Fitting a nanobody to dTDP-4-dehydrorhamnose 3,5-epimerase

The surface this nanobody covers is a largely hydrophobic patch on dTDP-4-dehydrorhamnose 3,5-epimerase from Streptomyces. A helix and neighboring loops present tryptophans, leucines, alanines and a tyrosine, along with backbone groups available for hydrogen bonding. All structures here are predicted, and every binding outcome is computed from them rather than measured.

Target sequence: MRRKEERVNPSGIEGHWIERSSVHPDHRGSLHEWFRASRVWELTGHAPSVAQANCTVSRRGSVRGIHFAAPGQAKSVACVHGAVLDVAVDIRTGSPTYGQWHAVRLDSESPATAHLSEDLGHAFMALSDNAVVVYLSSTEYDPGRARAINPLDPWLGIDWPLTPLLSDQDRFAPTLAEAWAQGLLPTGTPGAGTLTTGSLTTGMRRPA

Starting nanobody sequence: EVQLVESGGGLVQAGGSLRLSCVASGIDIEDHFLAWYRQPPGNERDWVATIYKDITRYADSVKGRFTVSRDNAKNTLYLQMNSLEPEDTATYYCWDLPSKIWGQGTLVTVSS

Structure prediction before any mutation:
């Protein structure tokens, strides 16, 4: 009972949920679900779209991100070996949590899935060697639409627990304010508490 | 310590004007990313306007009516609100991205 109520914790950033997995052991090992489309629908009010699945293997200290796509891309992220610090960043200029971030440990021992709606920035840091992260994306990778925010942006002030190892793309990415000035960030249309819902025509749209 | 203090709210008739001020202390706001938000009664905060260096952006609902500006010498952010409508009734907050600090808010009430 208490674990089910703690399985889905909003992070304080709209469109970001952490769902803890139920692990089912037996004499052969264990099974857990890390993604179920109907569950994502229950959590978000939207049917998930899955266009691509990726797997990364990262050295301890590697940071990948902060990444987003224009137009937006939703993600579901799990760590299936080792551990990572998974970070969501609110980059939506009309959001009351704009410029805030939330970090969660994802690991293979107590598995959880982070779900990120469209128009959030995503990053992670590997906390162990050979950390394996799998994630589902709502759109296929398109290098013309891929964007990054500097993970070392002092205004964001993300508390990386290790010395980051960065790609050149991430190291030289703009700060949040620079990306805003260049018109690179999503601009949500203010509404009844839903700024980044994009595709509300999936048959789940309600008149109320 | 960083503090943002809004002022200039009050009761105004529809069609009227107000100028809100947000005075910063403990930081120099020159070149900061600064924004105004508003929270209508019983609702979530909505973005209103942002200024960074010489660049400003506005929510569609306030374009042409509201102007954000900054006076670096007074360490103060302003929101000039013209042609006010009852839908503009809200508590108005300033936000400073580098410090991640909100002000305490100033109430604007627009009567019909």
């Amino acid at each position: 009972m208490r674990r089910k109520e703690e399985r889905v914790n909003p992070s304080g950033i709209e469109g970001h949920w952490i769902e803890r997995s139920s692990v089912h052991p037996d004499h052969r090992g264990s099974l857990h679900e890390w993604f179920r489309a109907s569950r994502v629908w229950e959590l978000t009010g939207h049917a998930p779209s899955v266009a691509q699945a990726n797997c990364t293997v990262s050295r301890r200290g590697s940071v990948r991100g902060i990444h987003f796509a224009a137009p937006g891309q939703a993600k579901s992220v799990a760590c299936v070996h080792g551990a990572v610090l998974d970070v969501a960043v609110d980059i939506r200029t009309g959001s009351p949590t704009y410029g805030q971030w939330h970090a969660v440990r994802l690991d293979s021992e107590s598995p959880a899935t982070a779900h990120l709606s469209e128009d959030l920035g995503h990053a992670f840091m590997a906390l162990s060697d050979n950390a394996v992260v799998v994630y589902l994306s709502s759109t296929e990778y398109d290098p013309g639409r891929a964007r990054a925010i500097n993970p070392l942006d002092p205004w964001l002030g993300i508390d990386w627990p290790l010395t980051p190892l960065l790609s050149d793309q991430d190291r030289f990415a703009p700060t949040l304010a620079e990306a805003w000035a260049q018109g690179l960030l999503p601009t949500g249309t203010p509404g009844a508490g839903t700024l980044t819902t994009g595709s509300l025509t999936t048959g789940m749209r309600r008149p109320a | 310590e960083v503090q943002l203090v809004e002022s200039g709210g009050g009761l105004v008739q529809a069609g009227g004007s107000l100028r809100l001020s947000c005075v910063a202390s403990g930081i120099d706001i020159e070149d900061h990313f600064l924004a105004w938000y508003r929270q209508p009664p019983g609702n979530e905060r909505d973005w209103v306007a942002t200024i960074y260096k010489d660049i400003t952006r506005y929510a569609d609902s306030v374009k042409g009516r509201f102007t954000v500006s900054r006076d670096n010498a007074k360490n103060t952010l302003y929101l000039q609100m013209n042609s006010l409508e009852p839908e503009d009734t809200a508590t108005y907050y300033c936000w400073d991205l580098p410090s991640k600090i909100w002000g305490q808010g100033t109430l604007v009430t627009v009567s019909s």

Numbering runs sequentially along each chain and follows no antibody scheme. The binder's CDR2 sits against the target helix around W180, its CDR3 lies over target W155 and L156, and its framework meets the target loop from G94 to P96. Each mutant is compared with the reference, the best design so far, which at first is the starting nanobody.

The first change is D31->N in the binder's CDR1, where the aspartate only grazes target W155. When introduced into this binder, it is predicted to impair binding severely. The mutant has no reliable modelled placement. The change removes a charge while keeping the shape, and so faint a contact does not explain the loss.

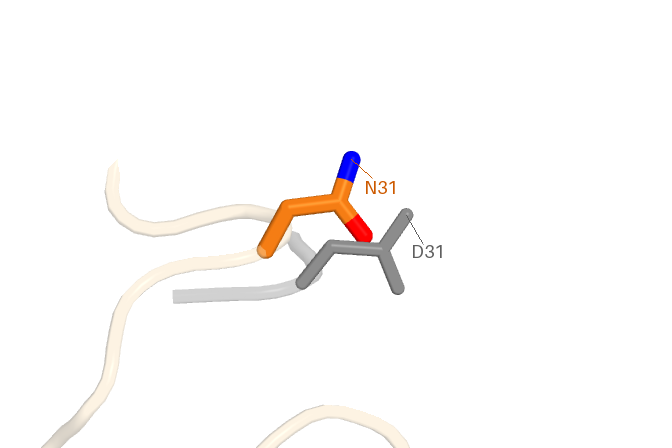
Binder D31->N is shown with no target residue near enough to draw; close-ups use gray for the old side chain, orange for the new and blue for target residues. Only one of the repeated predictions is pictured each time, with dashes for its possible hydrogen bonds; the description keeps to bonds found in a majority of the models.

Binder T50, in CDR2, rests against target W180. With T50->V, the binder is expected to grip the target far less well. Its new contacts are uncertain. Valine has nearly the shape of threonine, with a methyl in place of the hydroxyl, so the polar group may matter even beside an aromatic ring.

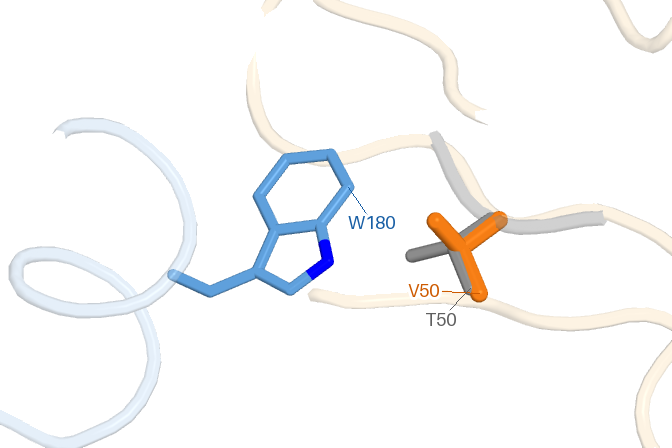
Binder T50->V is shown beside target W180.

In CDR3, K100->L replaces a binder lysine that lies against target L156 and hydrogen bonds to the backbone of W155 and L156. The predicted effect is a large decrease in binding, and no dependable complex emerges. A leucine side chain is shorter and cannot donate hydrogen bonds, which probably makes it a poor partner for exposed backbone.

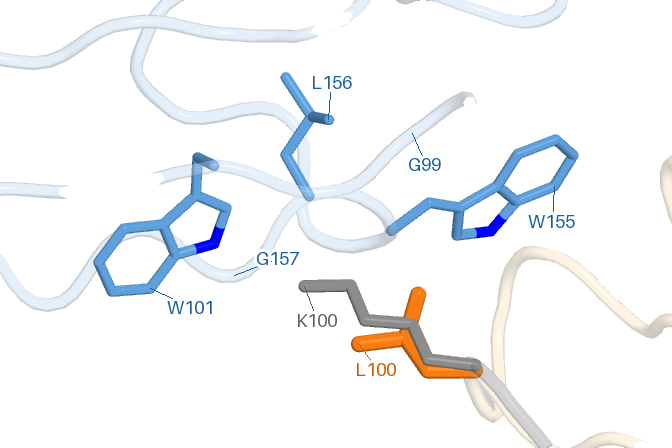
Binder K100->L is shown with target G99, W101, W155, L156 and G157.

Also in CDR3, binder L97 touches target W155 and L176. Introducing L97->V impairs predicted binding. The model cannot place this mutant with confidence, but valine is one carbon smaller and may fall short of these hydrophobic partners.

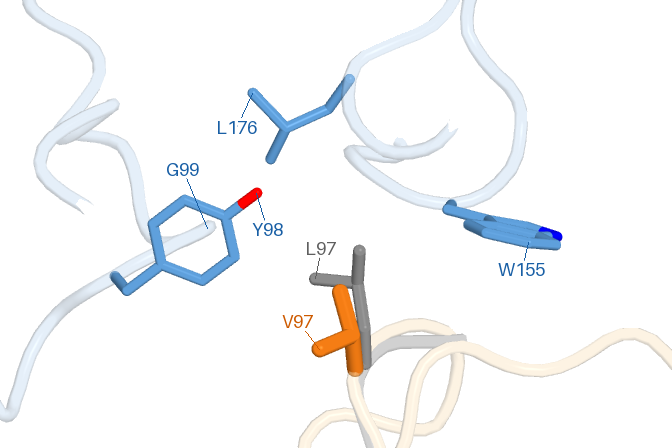
Binder L97->V is shown among target Y98, G99, W155 and L176.

Its neighbor, binder P98, leans on target W155. With P98->I, the modelled grip is much weaker, and the binding geometry is unresolved. Isoleucine is also hydrophobic, so the likelier loss is the proline ring, which restrains the loop and offers a compact surface to the tryptophan.

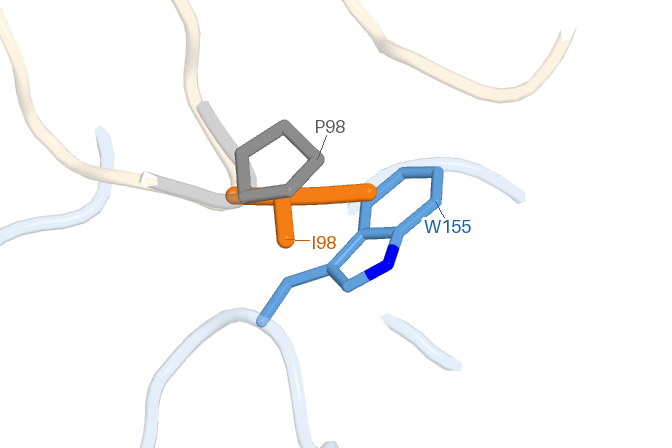
Binder P98->I is shown next to target W155.

Y52->F removes the hydroxyl from a CDR2 tyrosine that contacts target W155, A177, W180 and A181. Computed binding decreases sharply, leaving no trustworthy arrangement to inspect. The hydroxyl seems to matter, although it has no identified hydrogen bond to the target that would explain why.

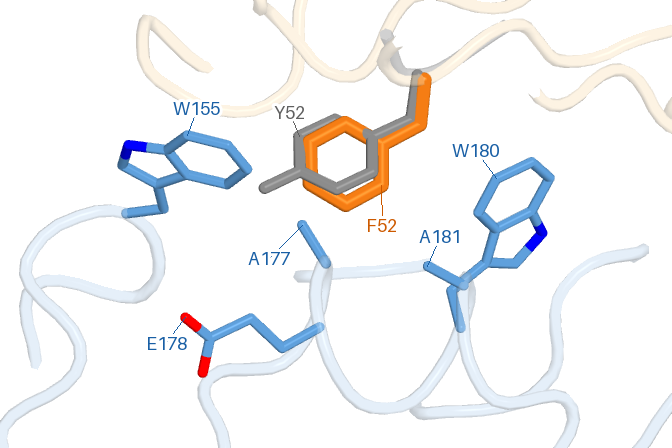
Binder Y52->F is shown with target W155, A177, E178, W180 and A181.

Further along CDR2, binder R57 lies against target W180 and hydrogen bonds to its backbone. When introduced, R57->K is predicted to improve binding greatly. Lysine keeps both interactions, while binder L97 loses contact with target L176. The smaller charged group may fit more easily at the end of the helix, but the contacts do not account for the gain. This mutant becomes the reference.

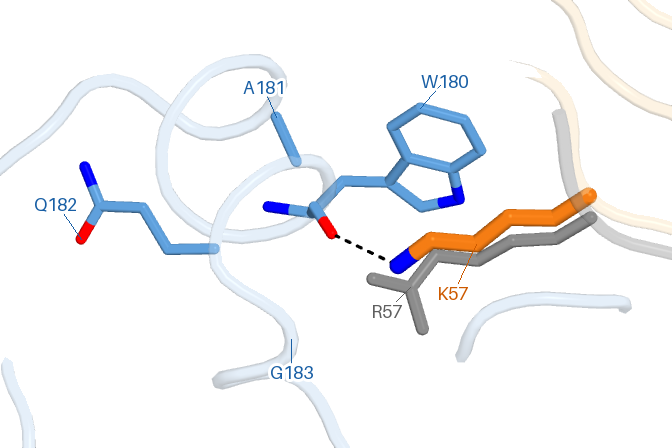
Binder R57->K is shown with target W180, A181, Q182 and G183.

D31->N now returns in the binder carrying K57, where the aspartate again just brushes target W155. With this change, the binder is predicted to grip about as well as the reference. Asparagine makes the same marginal contact, and D31 is retained. The contrast with the earlier result suggests that a change's effect depends on the sequence around it.

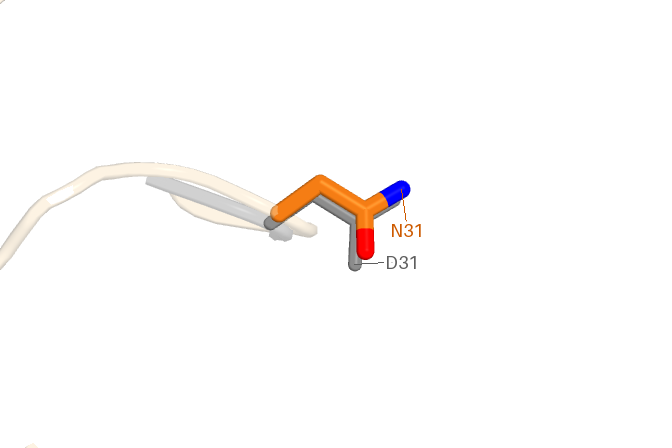
Binder D31->N is shown with no target residue close enough to appear.

L97->F puts an aromatic ring in CDR3, where the reference's leucine touches target W155. The predicted effect is an increase in binding. Phenylalanine reaches target G99, W155, L156 and L176, probably filling the space among them more completely. Elsewhere, binder K100 trades its backbone hydrogen bond with target W155 for one with G99, and binder F33 loses contact with target W155 and A177. The reference now carries both K57 and F97.

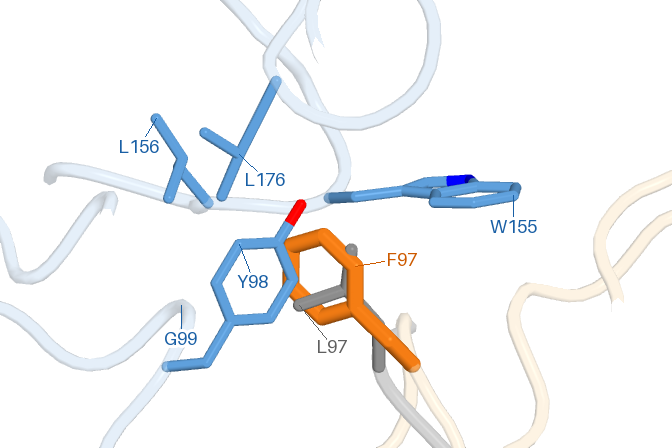
Binder L97->F is shown among target Y98, G99, W155, L156 and L176.

K57->M places an uncharged chain of similar length where the binder's lysine contacts target W180 and bonds to its backbone. In this binder, the change is expected to impair binding greatly. Methionine still touches W180, but the hydrogen bond disappears, the binder shifts, and its F97 parts from target L156. Hydrophobic contact alone appears insufficient at position 57.

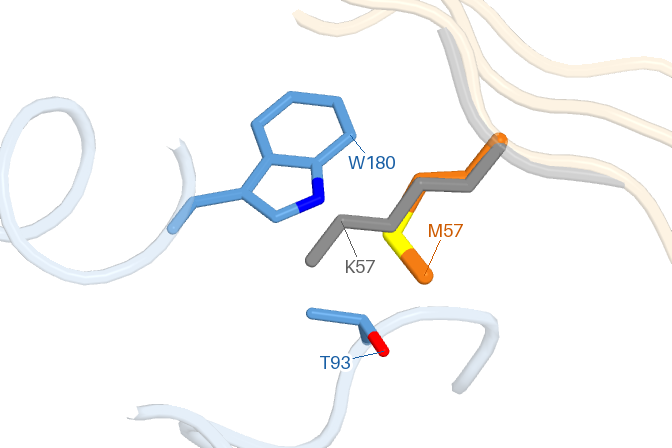
Binder K57->M is shown with target T93 and W180.

Binder F97 spans target G99, W155, L156 and L176. With F97->V, the computed grip is far weaker, and the mutant finds no convincing position on the target. Predictions at this site now order phenylalanine above leucine and leucine above valine, consistent with a need for hydrophobic bulk and reach.

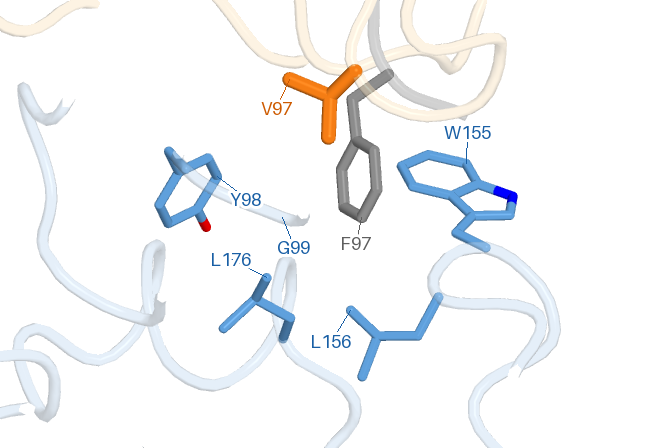
Binder F97->V is shown with target Y98, G99, W155, L156 and L176.

Y52->V takes away the binder ring that meets target W155 and the helix residues A177, W180 and A181. Predicted binding falls steeply. The nanobody adopts a different placement, with V52 against target P174. A small branched side chain presumably cannot bridge loop and helix, and like phenylalanine it lacks the hydroxyl.

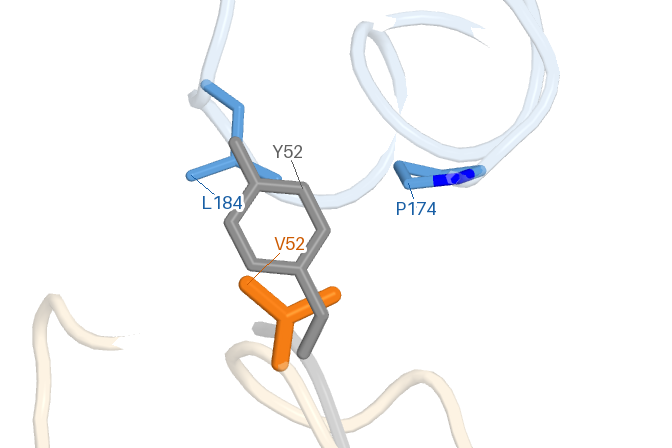
Binder Y52->V is shown with target P174 and L184.

T50->I enlarges the binder threonine that sits against target W180. Introduced into the reference, it severely impairs modelled binding, and no new contacts can be assigned reliably. Both valine and isoleucine fare badly here, which points to the missing hydroxyl more than to size.

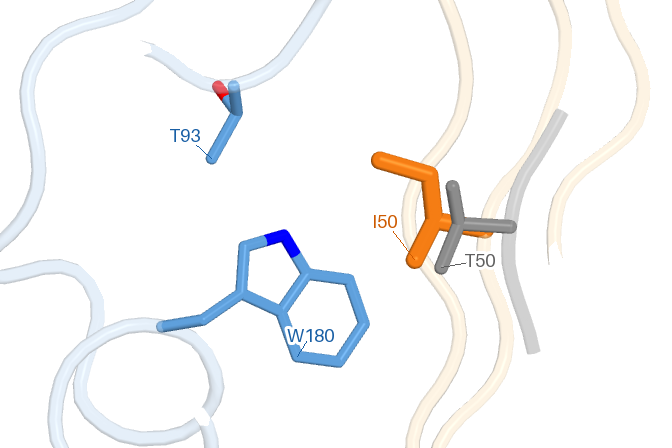
Binder T50->I is shown near target T93 and W180.

K57->D reverses the charge of the binder lysine that touches target W180 and bonds to its backbone. With this change, the binder is expected to grip about the same, and K57 stays in the reference. The binder shifts, and aspartate keeps the W180 contact without the hydrogen bond. Neither that bond nor a positive charge therefore seems essential, and their loss cannot fully explain the methionine result. The site may simply suit certain polar side chains.

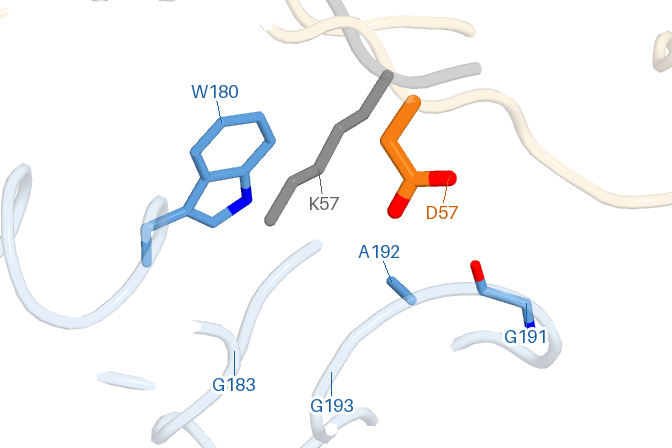
Binder K57->D is shown with target W180, G183, G191, A192 and G193.

K57->A trims the same binder lysine, which lies along target W180, to a methyl group. The computed result is a large decrease in binding, with no well-defined complex. Alanine offers neither polarity nor much contact surface, whereas lysine and aspartate offer both, which may explain the difference.

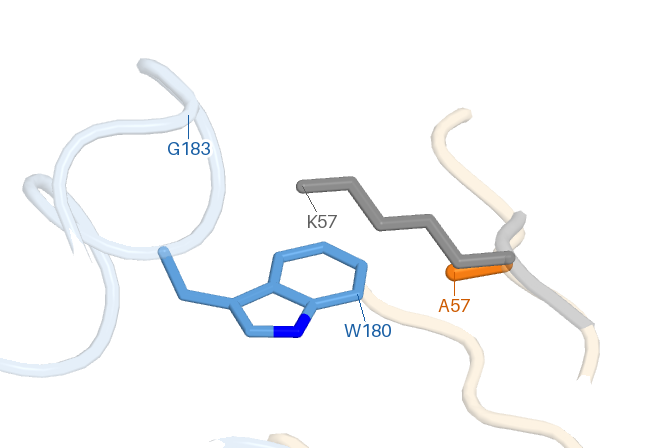
Binder K57->A is shown beside target W180 and G183.

At the start of CDR3, binder W95 rests on target Y98. When introduced, W95->F is predicted to weaken binding greatly. Where this mutant sits is uncertain. The smaller ring may cover the tyrosine less well or give the binder's loop less support.

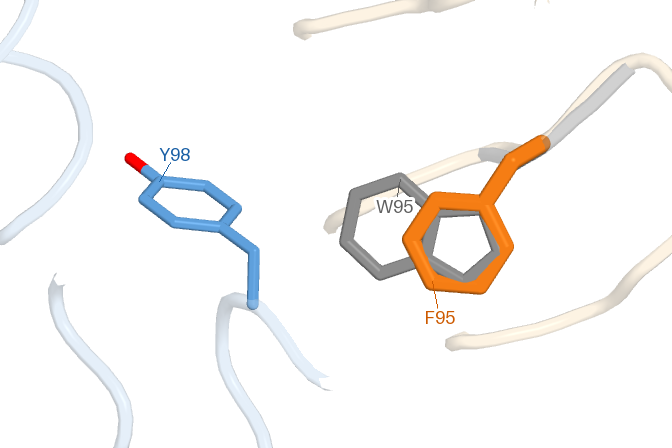
Binder W95->F is shown next to target Y98.

The best design overall carries R57->K and L97->F. Its interface is modelled with confidence, and its predicted binding is far better than that of the starting nanobody.

Final sequence: EVQLVESGGGLVQAGGSLRLSCVASGIDIEDHFLAWYRQPPGNERDWVATIYKDITKYADSVKGRFTVSRDNAKNTLYLQMNSLEPEDTATYYCWDFPSKIWGQGTLVTVSS

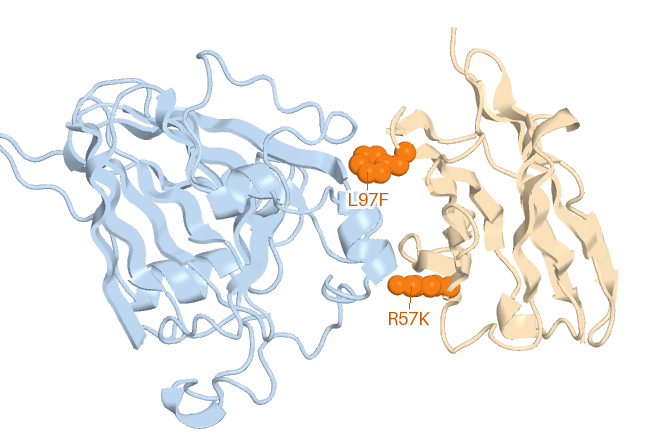
The whole final complex is shown with the target in pale blue, the binder in pale orange and the side chains that differ from the start as orange spheres.

The predictions favor a binder that covers target W155 and W180 with closely fitted side chains and offers hydrogen bonds to the nearby backbone. In the binder's CDR3, they favor a large hydrophobic residue at 97, with phenylalanine the best of those tried, along with tryptophan at 95 against target Y98, proline at 98 against target W155, and lysine at 100 reaching the backbone of target G99 and L156. In CDR2, facing the target helix, they favor the hydroxyl-bearing T50 and Y52, and lysine at 57, where aspartate does about as well. Binder F33, Y37, W47 and I55 also form part of the interface, but their preferences are untested.

The predictions argue against shrinking binder positions 52, 95 or 97, replacing P98 with isoleucine, or using arginine, methionine or alanine at 57. Although the patch is largely hydrophobic, they also disfavor every nonpolar replacement tried at binder positions 50, 52, 57 and 100. Among the changes tried, added hydrophobic bulk improves predicted binding only at 97, where the larger side chain reaches more of the target.